# Side-chain swaps in a minibinder against a Roadblock/LAMTOR2 domain-containing protein

The target was a Roadblock/LAMTOR2 domain-containing protein.

Target sequence: MDEVLKEILRLEHSKGALVVGRDGLVISSVGMVDLDIDTVGALASSTLGTTEVLGEEAKLGKLDQIILQYKDGIALVQIISDEWILFLMGDRSMNIGMARYVIRKVAPKIVESLTKSF

Starting binder: DLVLVVEIIPHPVGEDDYTITFFIDLVDEDEDDDDDLEDLENNAIAIITVHVNKNGISASLDKLSEEAKEYLDAFLRFARRLAEILLKPLQ

A model of the two together, with the target as the first chain:
């Protein structure tokens, strides 16, 4: 698990990544220095859940991705399976297109690693 | 599929502490991520701005496509709720 998440952080300008359950429970993290990991996990889960409700109520289909752009950083919230969410953060120079590409490449490896653990 | 882009801007001076803009986009089978991100104002089906300050949270609709108009209340409830979620850790 940790080695798979470390692969994501080879992306330039990335700073941290979490694997989070839909209930907000953080299963794994890398690079989250000086951050409250549990608060970030809950944020990712809540943001995703609220957006899914909109998709259902407004007939927009299934949620693919959430991109959060802050003054000093960018975060991506990506569904990687029915149970798991990937949260990736970096500074404002992080290339979002490349980050989405890396996530798509790594997501199956993350899911496989979680399946092996059980 | 639904893609949400959120822009969060803290205000250095004034009555509004934060401005949050939600761009709600439907991405088709084309997976060209860069095009989606560069043209949000044109591609989004809804754009909602939320102002957050000491007096509370107010939301305004900057854009709503014709097919989305019948769900206006759902978009406004979403914007207010998500703004509360996104700003809670900043306090």
């Amino acid at each position: 698990m940790d080695e798979v998440l470390k692969e994501i952080l080879r992306l330039e300008h990335s700073k941290g990544a979490l694997v989070v359950g839909r209930d907000g429970l953080v299963i794994s993290s890398v690079g989250m220095v000086d951050l409250d990991i549990d608060t970030v996990g809950a944020l990712a889960s809540s943001t995703l859940g609220t957006t899914e409700v909109l998709g259902e109520e407004a007939k927009l289909g299934k949620l693919d991705q959430i991109i959060l752009q802050y003054k000093d950083g960018i975060a991506l919230v990506q569904i990687i399976s029915d149970e798991w969410i990937l949260f990736l953060m970096g500074d404002r120079s992080m290339n979002i297109g490349m980050a989405r590409y890396v996530i798509r490449k790594v997501a199956p490896k993350i899911v496989e690693s979680l399946t092996k653990s059980f | 599929d639904l893609v949400l882009v959120v822009e969060i801007i803290p205000h250095p001076v004034g009555e509004d502490d934060y401005t949050i803009t939600f761009f709600i986009d439907l991405v088709d089978e084309d997976e060209d991520d860069d095009d989606d991100l560069e043209d949000l104002e044109n591609n989004a089906i809804a754009i909602i701005t939320v102002h957050v300050n000491k007096n509370g949270i107010s939301a305004s609709l900057d854009k709503l496509s014709e097919e989305a108009k019948e769900y206006l209340d759902a978009f406004l409830r979403f914007a207010r709720r998500l703004a509360e979620i996104l700003l809670k850790p900043l306090q």

All structures and binding effects here were computed, and only experiments could confirm them.

## 1. I45G and L86P

With I45G and L86P, the modelled interaction became much weaker, and the starting design remained the incumbent. I45, in the binder's third strand, had packed against target L60, and L86, in its third helix, against target L68. The variant could not be placed reliably. Glycine removes a side chain and proline disrupts helical hydrogen bonding, so either may have destabilized the binder.

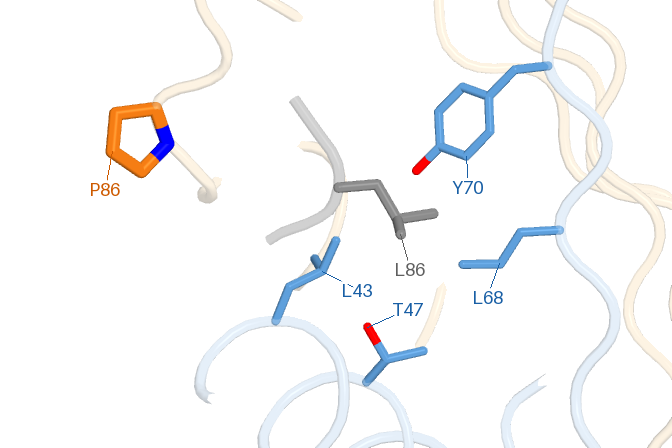
L86P overlaid on the earlier pose near target L43, T47, L68 and Y70, with the old side chain gray, the new one orange and target residues blue. The close-ups each come from a single predicted structure, whose polar contacts are dashed; the text counts only contacts that most of the models share.

## 2. L2I, P10A, L82E and I85P

Combining L2I, P10A, L82E and I85P sharply weakened the modelled interaction. In the incumbent's first strand, L2 touched target L60 and L63, and P10 touched target K71. In its third helix, L82 met target T47 and T50, and I85 met target S46. No dependable pose emerged. A partly buried charge and a helical proline were both plausible causes.

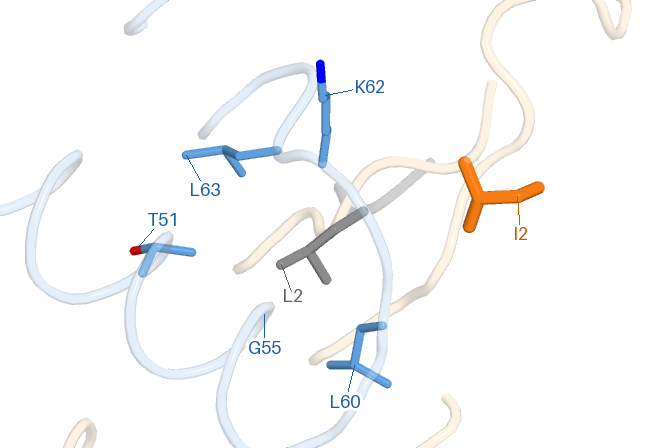
L2I overlaid on the earlier pose near target T51, G55, L60, K62 and L63.

## 3. P10I, L40Q and F78H

P10I, L40Q and F78H together strengthened the modelled interaction, and this variant became the incumbent. Binder I10 exchanged proline's contact with target K71 for packing on Y70 and a backbone hydrogen bond with Q69. Unlike proline, isoleucine has a backbone NH, which may favor strand pairing.

In the third helix, F78 had covered target T50, T51 and L54, whereas the more polar H78 lay against V53, L54 and E57 and hydrogen-bonded to E57. Position 40, in the second helix, made no lasting contact before or after. Binder L4 also took over L2's contacts with target L60 and K62. The individual contributions were not separated.

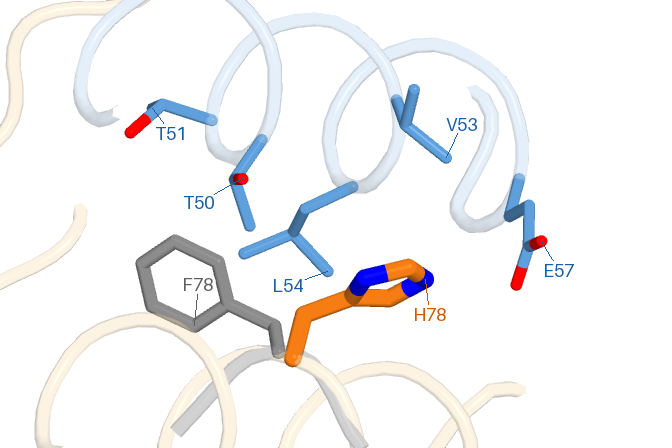
F78H beside target T50, T51, V53, L54 and E57.

## 4. V6I and A74L

The variant carrying V6I and A74L had a far weaker modelled interaction than the incumbent. First-strand I6 kept valine's packing on target T51 and its backbone bonds with Q65 and I67. In the third helix, A74 had only grazed target L54 and E57, while L74 pressed against both and A58. Binder Y71 and H78 lost their packing on target E57, suggesting that added bulk displaced useful neighbors.

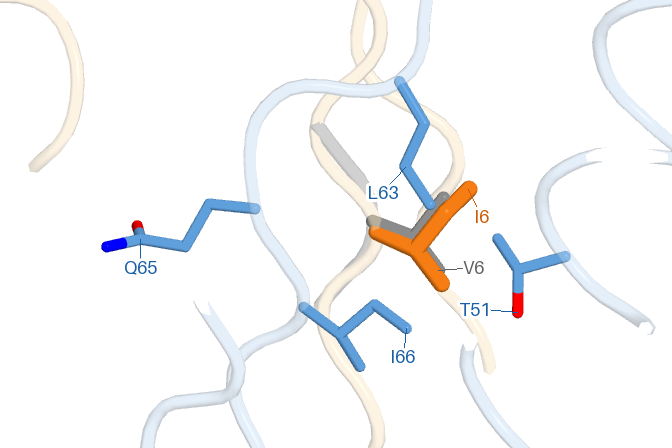
V6I beside target T51, L63, Q65 and I66.

## 5. I9T, A74V, I85A and L86F

After I9T, A74V, I85A and L86F, the modelled interaction was much weaker. Binder positions 9 and 86 still touched target Q69 and L68, respectively, and V74 reached target E57. Shortening binder I85 removed its packing on target S46 and T50, while binder Y71 left E57 and R81 left T50. The third helix may have fitted less closely.

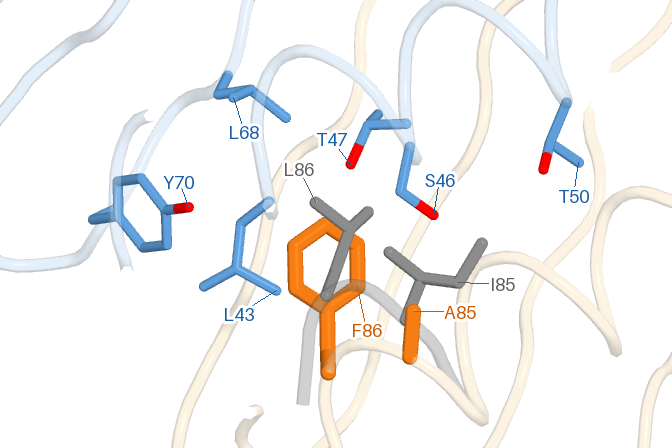
L86F and I85A among target L43, S46, T47, T50, L68 and Y70.

## 6. A68Y

The single swap A68Y made the modelled interaction stronger and was carried forward. Alanine in this binder loop had no persistent target contact, but tyrosine reached target L60, while binder I45 lost its packing there. The broad ring probably covered this hydrophobic side chain more effectively.

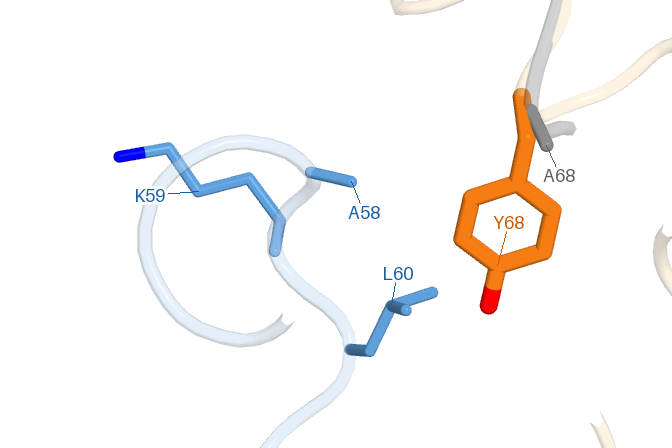
A68Y beside target A58, K59 and L60.

## 7. D33E

D33E left the modelled interaction essentially unchanged and was not kept. Neither acidic residue in the binder's first helix held a steady target contact, so the extra length apparently offered nothing in this setting.

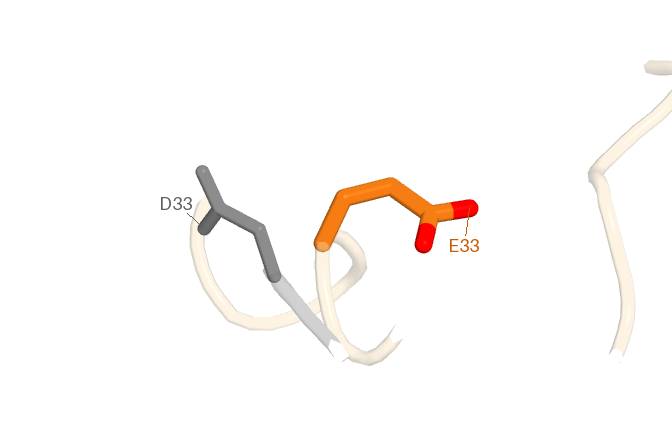
D33E, with no target residue close enough to be drawn.

## 8. I8Q, F75M, L82H and I85Q

A much weaker modelled interaction followed I8Q, F75M, L82H and I85Q. The incumbent's I8 packed on target I66 and L68 within the paired strands. Along its third helix, F75 covered target L54, A58 and L60, while L82 and I85 lay against the S46–T50 stretch. The variant's pose was uncertain, possibly because polar groups had replaced so much nonpolar surface.

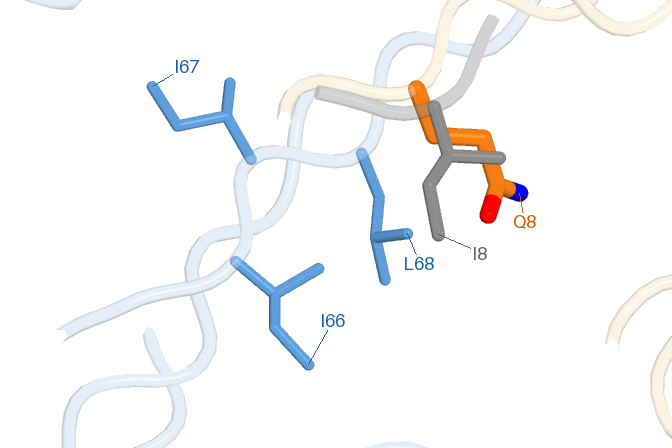
I8Q near target I66, I67 and L68.

## 9. E7Q and L86T

With E7Q and L86T the modelled interaction grew stronger, giving a new incumbent. First-strand Q7 shed a negative charge but kept its packing on target I67 and hydrogen bond to Q69. The smaller T86 gave up packing on target L68, and its backbone hydrogen-bonded to target Y70. Binder I9 gained contact with target Q69, I85 with T47, and D32 formed a salt bridge with R104. The helix may have settled more closely, although neither swap was tested alone.

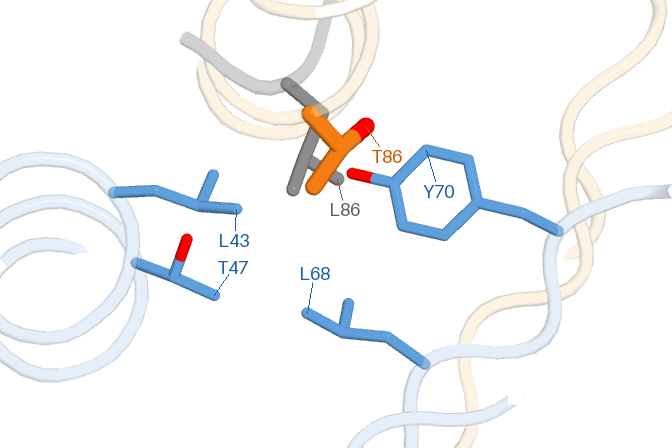
L86T among target L43, T47, L68 and Y70.

## 10. I9V, D32S, I45R and I85K

I9V, D32S, I45R and I85K produced no clear change in the modelled interaction, and the incumbent stayed. Binder V9 still touched target Q69, S32 lost the salt bridge to R104, and R45 lost a marginal contact with L60. Binder K85 left target T47 but still packed on S46 and T50, adding a hydrogen bond to S46. Lysine's long carbon chain may have partly substituted for isoleucine.

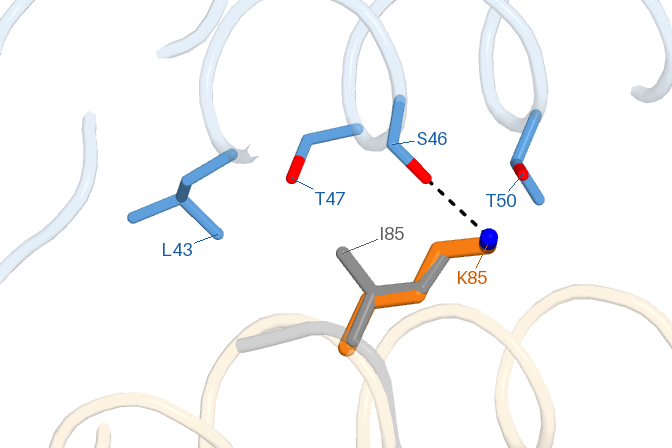
I85K beside target L43, S46, T47 and T50.

## 11. D32L, D33E, D35T and V50A

The modelled interaction strengthened with D32L, D33E, D35T and V50A, and all were carried forward. In the binder's first helix, position 32 lost its salt bridge to target R104. Previously unengaged position 33 took up that bridge and packed on target R100, Y101 and R104.

The backbones of binder L32 and loop residue T35 newly hydrogen-bonded to target R100, as did binder Q40. Third-strand position 50 stayed clear of the target. Because D33E alone had been neutral, the accompanying swaps probably helped position this acidic segment against the target's arginines.

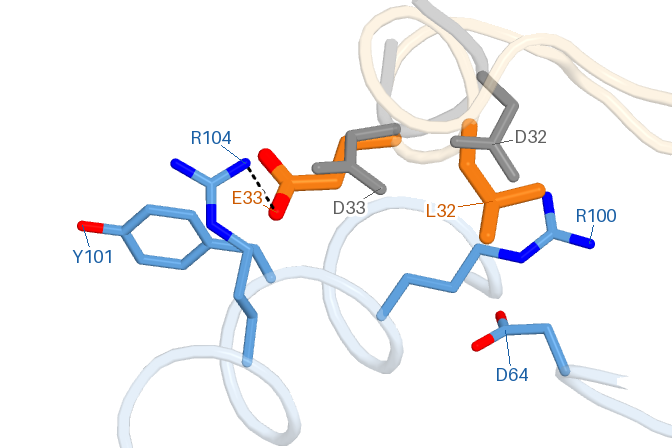
D33E and D32L near target D64, R100, Y101 and R104.

## 12. E29K and P89S

E29K with P89S greatly weakened the modelled interaction. First-helix position 29 went from no steady contact to brushing target D64, and position 89, late in the third helix, still touched target L43. However, binder Q40 and T86 lost their hydrogen bonds to target R100 and Y70, and I85 left T47. Removing the rigid proline may have altered the helix end.

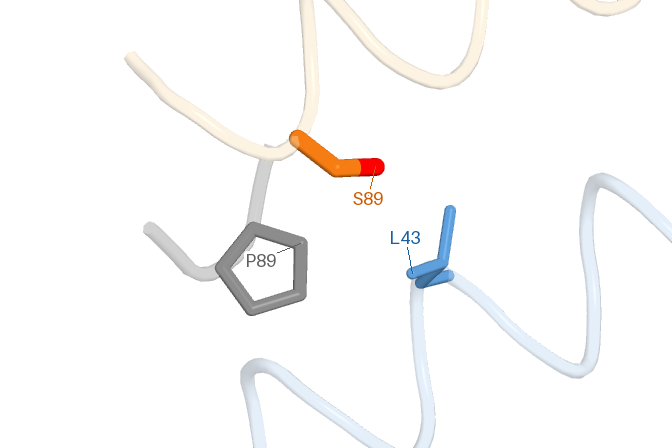
P89S near target L43, with the old binder overlaid on the new pose.

## 13. P12L, L26M, I85L and P89D

For P12L, L26M, I85L and P89D, the modelled interaction was far weaker. Binder position 12, in the first strand, lost target K71, while second-strand M26 retained L60. Binder L85 kept target S46 but lost T47. Binder D89 kept target L43 and added packing on A42 and a hydrogen bond to S46. Those gains apparently failed to offset the losses, which included binder Q40's bond to target R100.

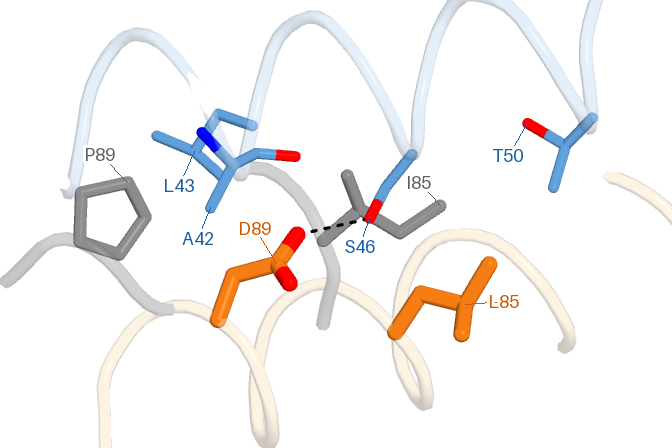
P89D and I85L near target A42, L43, S46 and T50, with the old binder overlaid on the new pose.

## 14. Q7R, F75W and L82A

Introducing Q7R, F75W and L82A left the modelled interaction much weaker. Binder R7 engaged target I67 and Q69 more firmly than glutamine had, and W75 covered the same L54, A58 and L60 patch as phenylalanine. Binder A82 lost target T47 and hardly reached T50, possibly leaving a cavity. The bonds from binder T35 and Q40 to target R100 also disappeared.

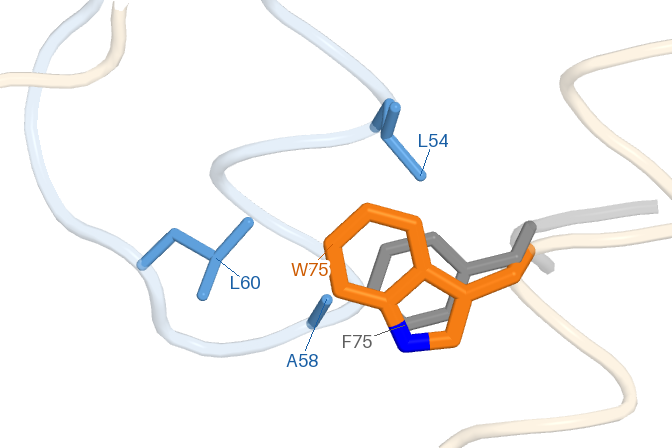
F75W against target L54, A58 and L60.

## 15. L37W

On its own, L37W weakened the modelled interaction. Leucine in the binder's second helix had packed on target I67 and I96, whereas tryptophan touched I67 and R100. Binder T35 and Q40 lost their hydrogen bonds to that arginine, suggesting that the large ring interfered with its polar partners.

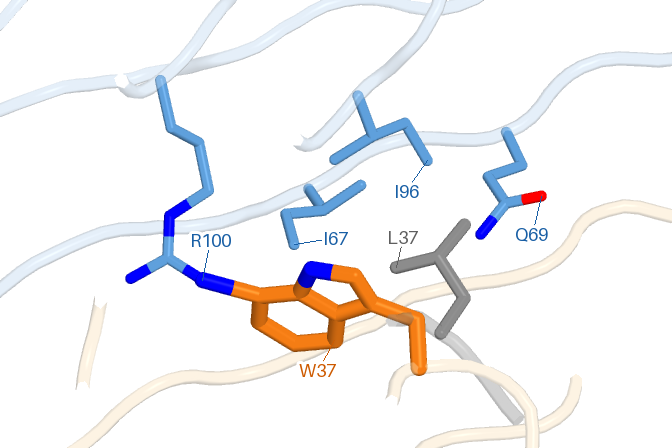
L37W among target I67, Q69, I96 and R100.

## 16. D1H, E29K and L90Q

Under D1H, E29K and L90Q, the modelled interaction held about level, so the incumbent was retained. The binder's first residue remained unengaged, K29 formed a salt bridge with target D64, and third-helix Q90 packed on target Y70 as leucine had. Tolerance of E29K here pointed toward P89S as the liability in variant 12, without proving it.

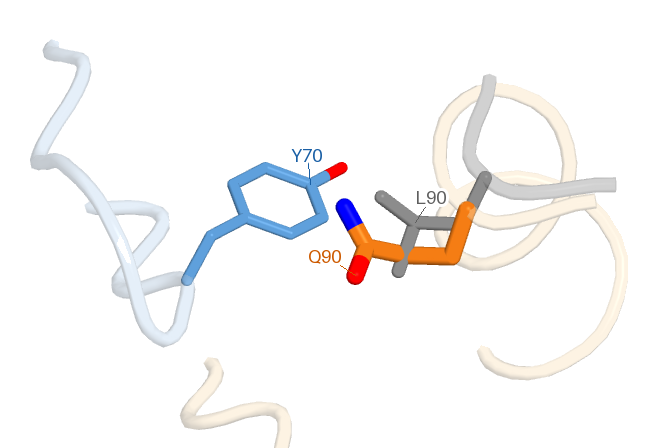
L90Q beside target Y70.

## 17. I9P and L87V

I9P and L87V made little difference to the modelled interaction and were not adopted. Binder P9 preserved the contact with target Q69, and third-helix position 87 had no steady contact either way. Proline may have been tolerated because the strand's backbone bonds to the target came from neighboring residues.

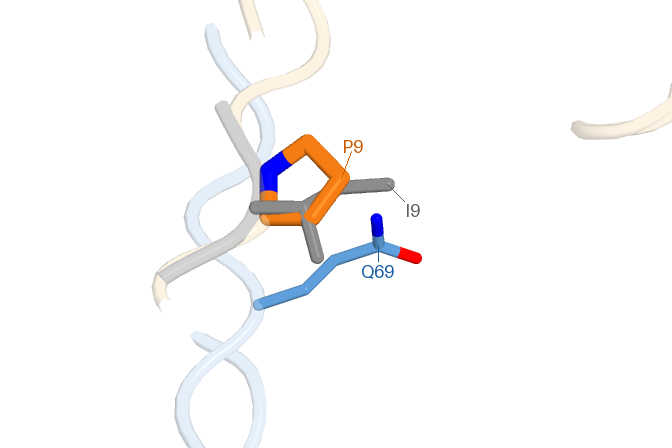
I9P beside target Q69.

## 18. L4V, V6T, I8V and I24L

The modelled interaction became far weaker with L4V, V6T, I8V and I24L. The binder's first strand kept its backbone pairing, and V4 still touched target L60 and L63. Binder T6 traded target T51 for I66, V8 lost I66, and second-strand L24 packed more firmly on L60. Binder L26 left target L60, and T35 and Q40 released R100. Smaller or more polar strand side chains probably filled the interface less well.

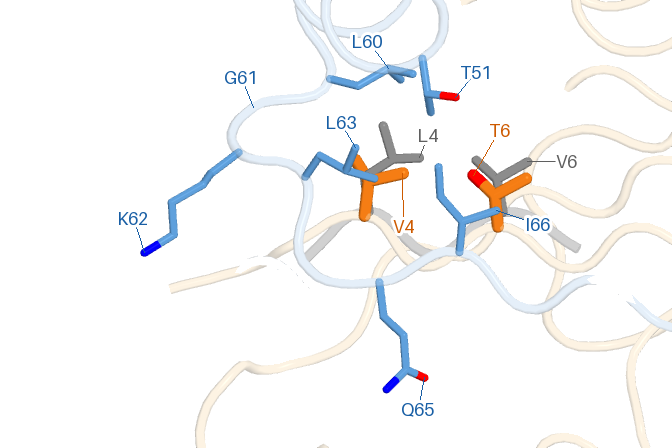
L4V and V6T near target T51, L60, G61, K62, L63, Q65 and I66.

## Final design and target preferences

Variant 11 was the best design, with a confidently modelled interface and a much stronger predicted interaction than the start. It carried P10I, L40Q, F78H, A68Y, E7Q, L86T, D32L, D33E, D35T and V50A.

Final binder: DLVLVVQIIIHPVGEDDYTITFFIDLVDEDELEDTDLEDQENNAIAIITAHVNKNGISASLDKLSEEYKEYLDAFLRHARRLAEITLKPLQ

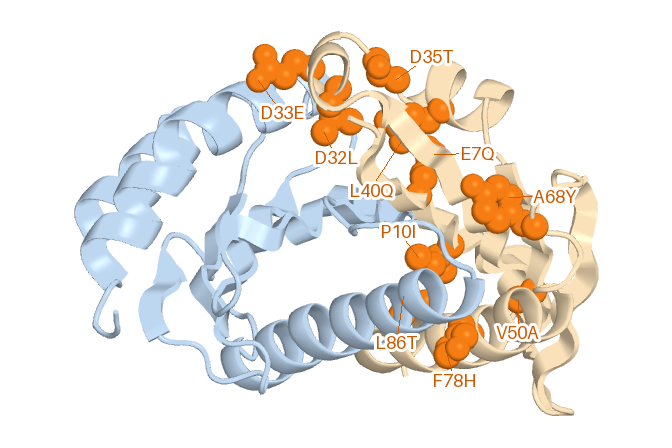
The final complex, with the target pale blue, the binder pale orange and side chains that differ from the start as orange spheres.

The predictions favored a binder strand pairing with target K62–Q69 through L4, V6, I8 and I10, with hydrophobic side chains filling the space alongside. The target's L54, A58 and L60 patch suited aromatic cover from binder Y68, Y71 and F75. Binder H78 and R77 supplied polar partners for target E57, while L82 and I85 packed along target S46–T50 and the small T86 sat near Y70. Target R100 and R104 suited hydrogen-bond acceptors and an acidic side chain, supplied by the binder's 32–35 segment and Q40.

The predictions argued most directly against tryptophan at binder position 37. More tentatively, since these swaps came in groups, they disfavored extra bulk at 74, small or polar residues at 82, proline at 85 or 86, loss of P89, and trimming the strand's hydrophobic face.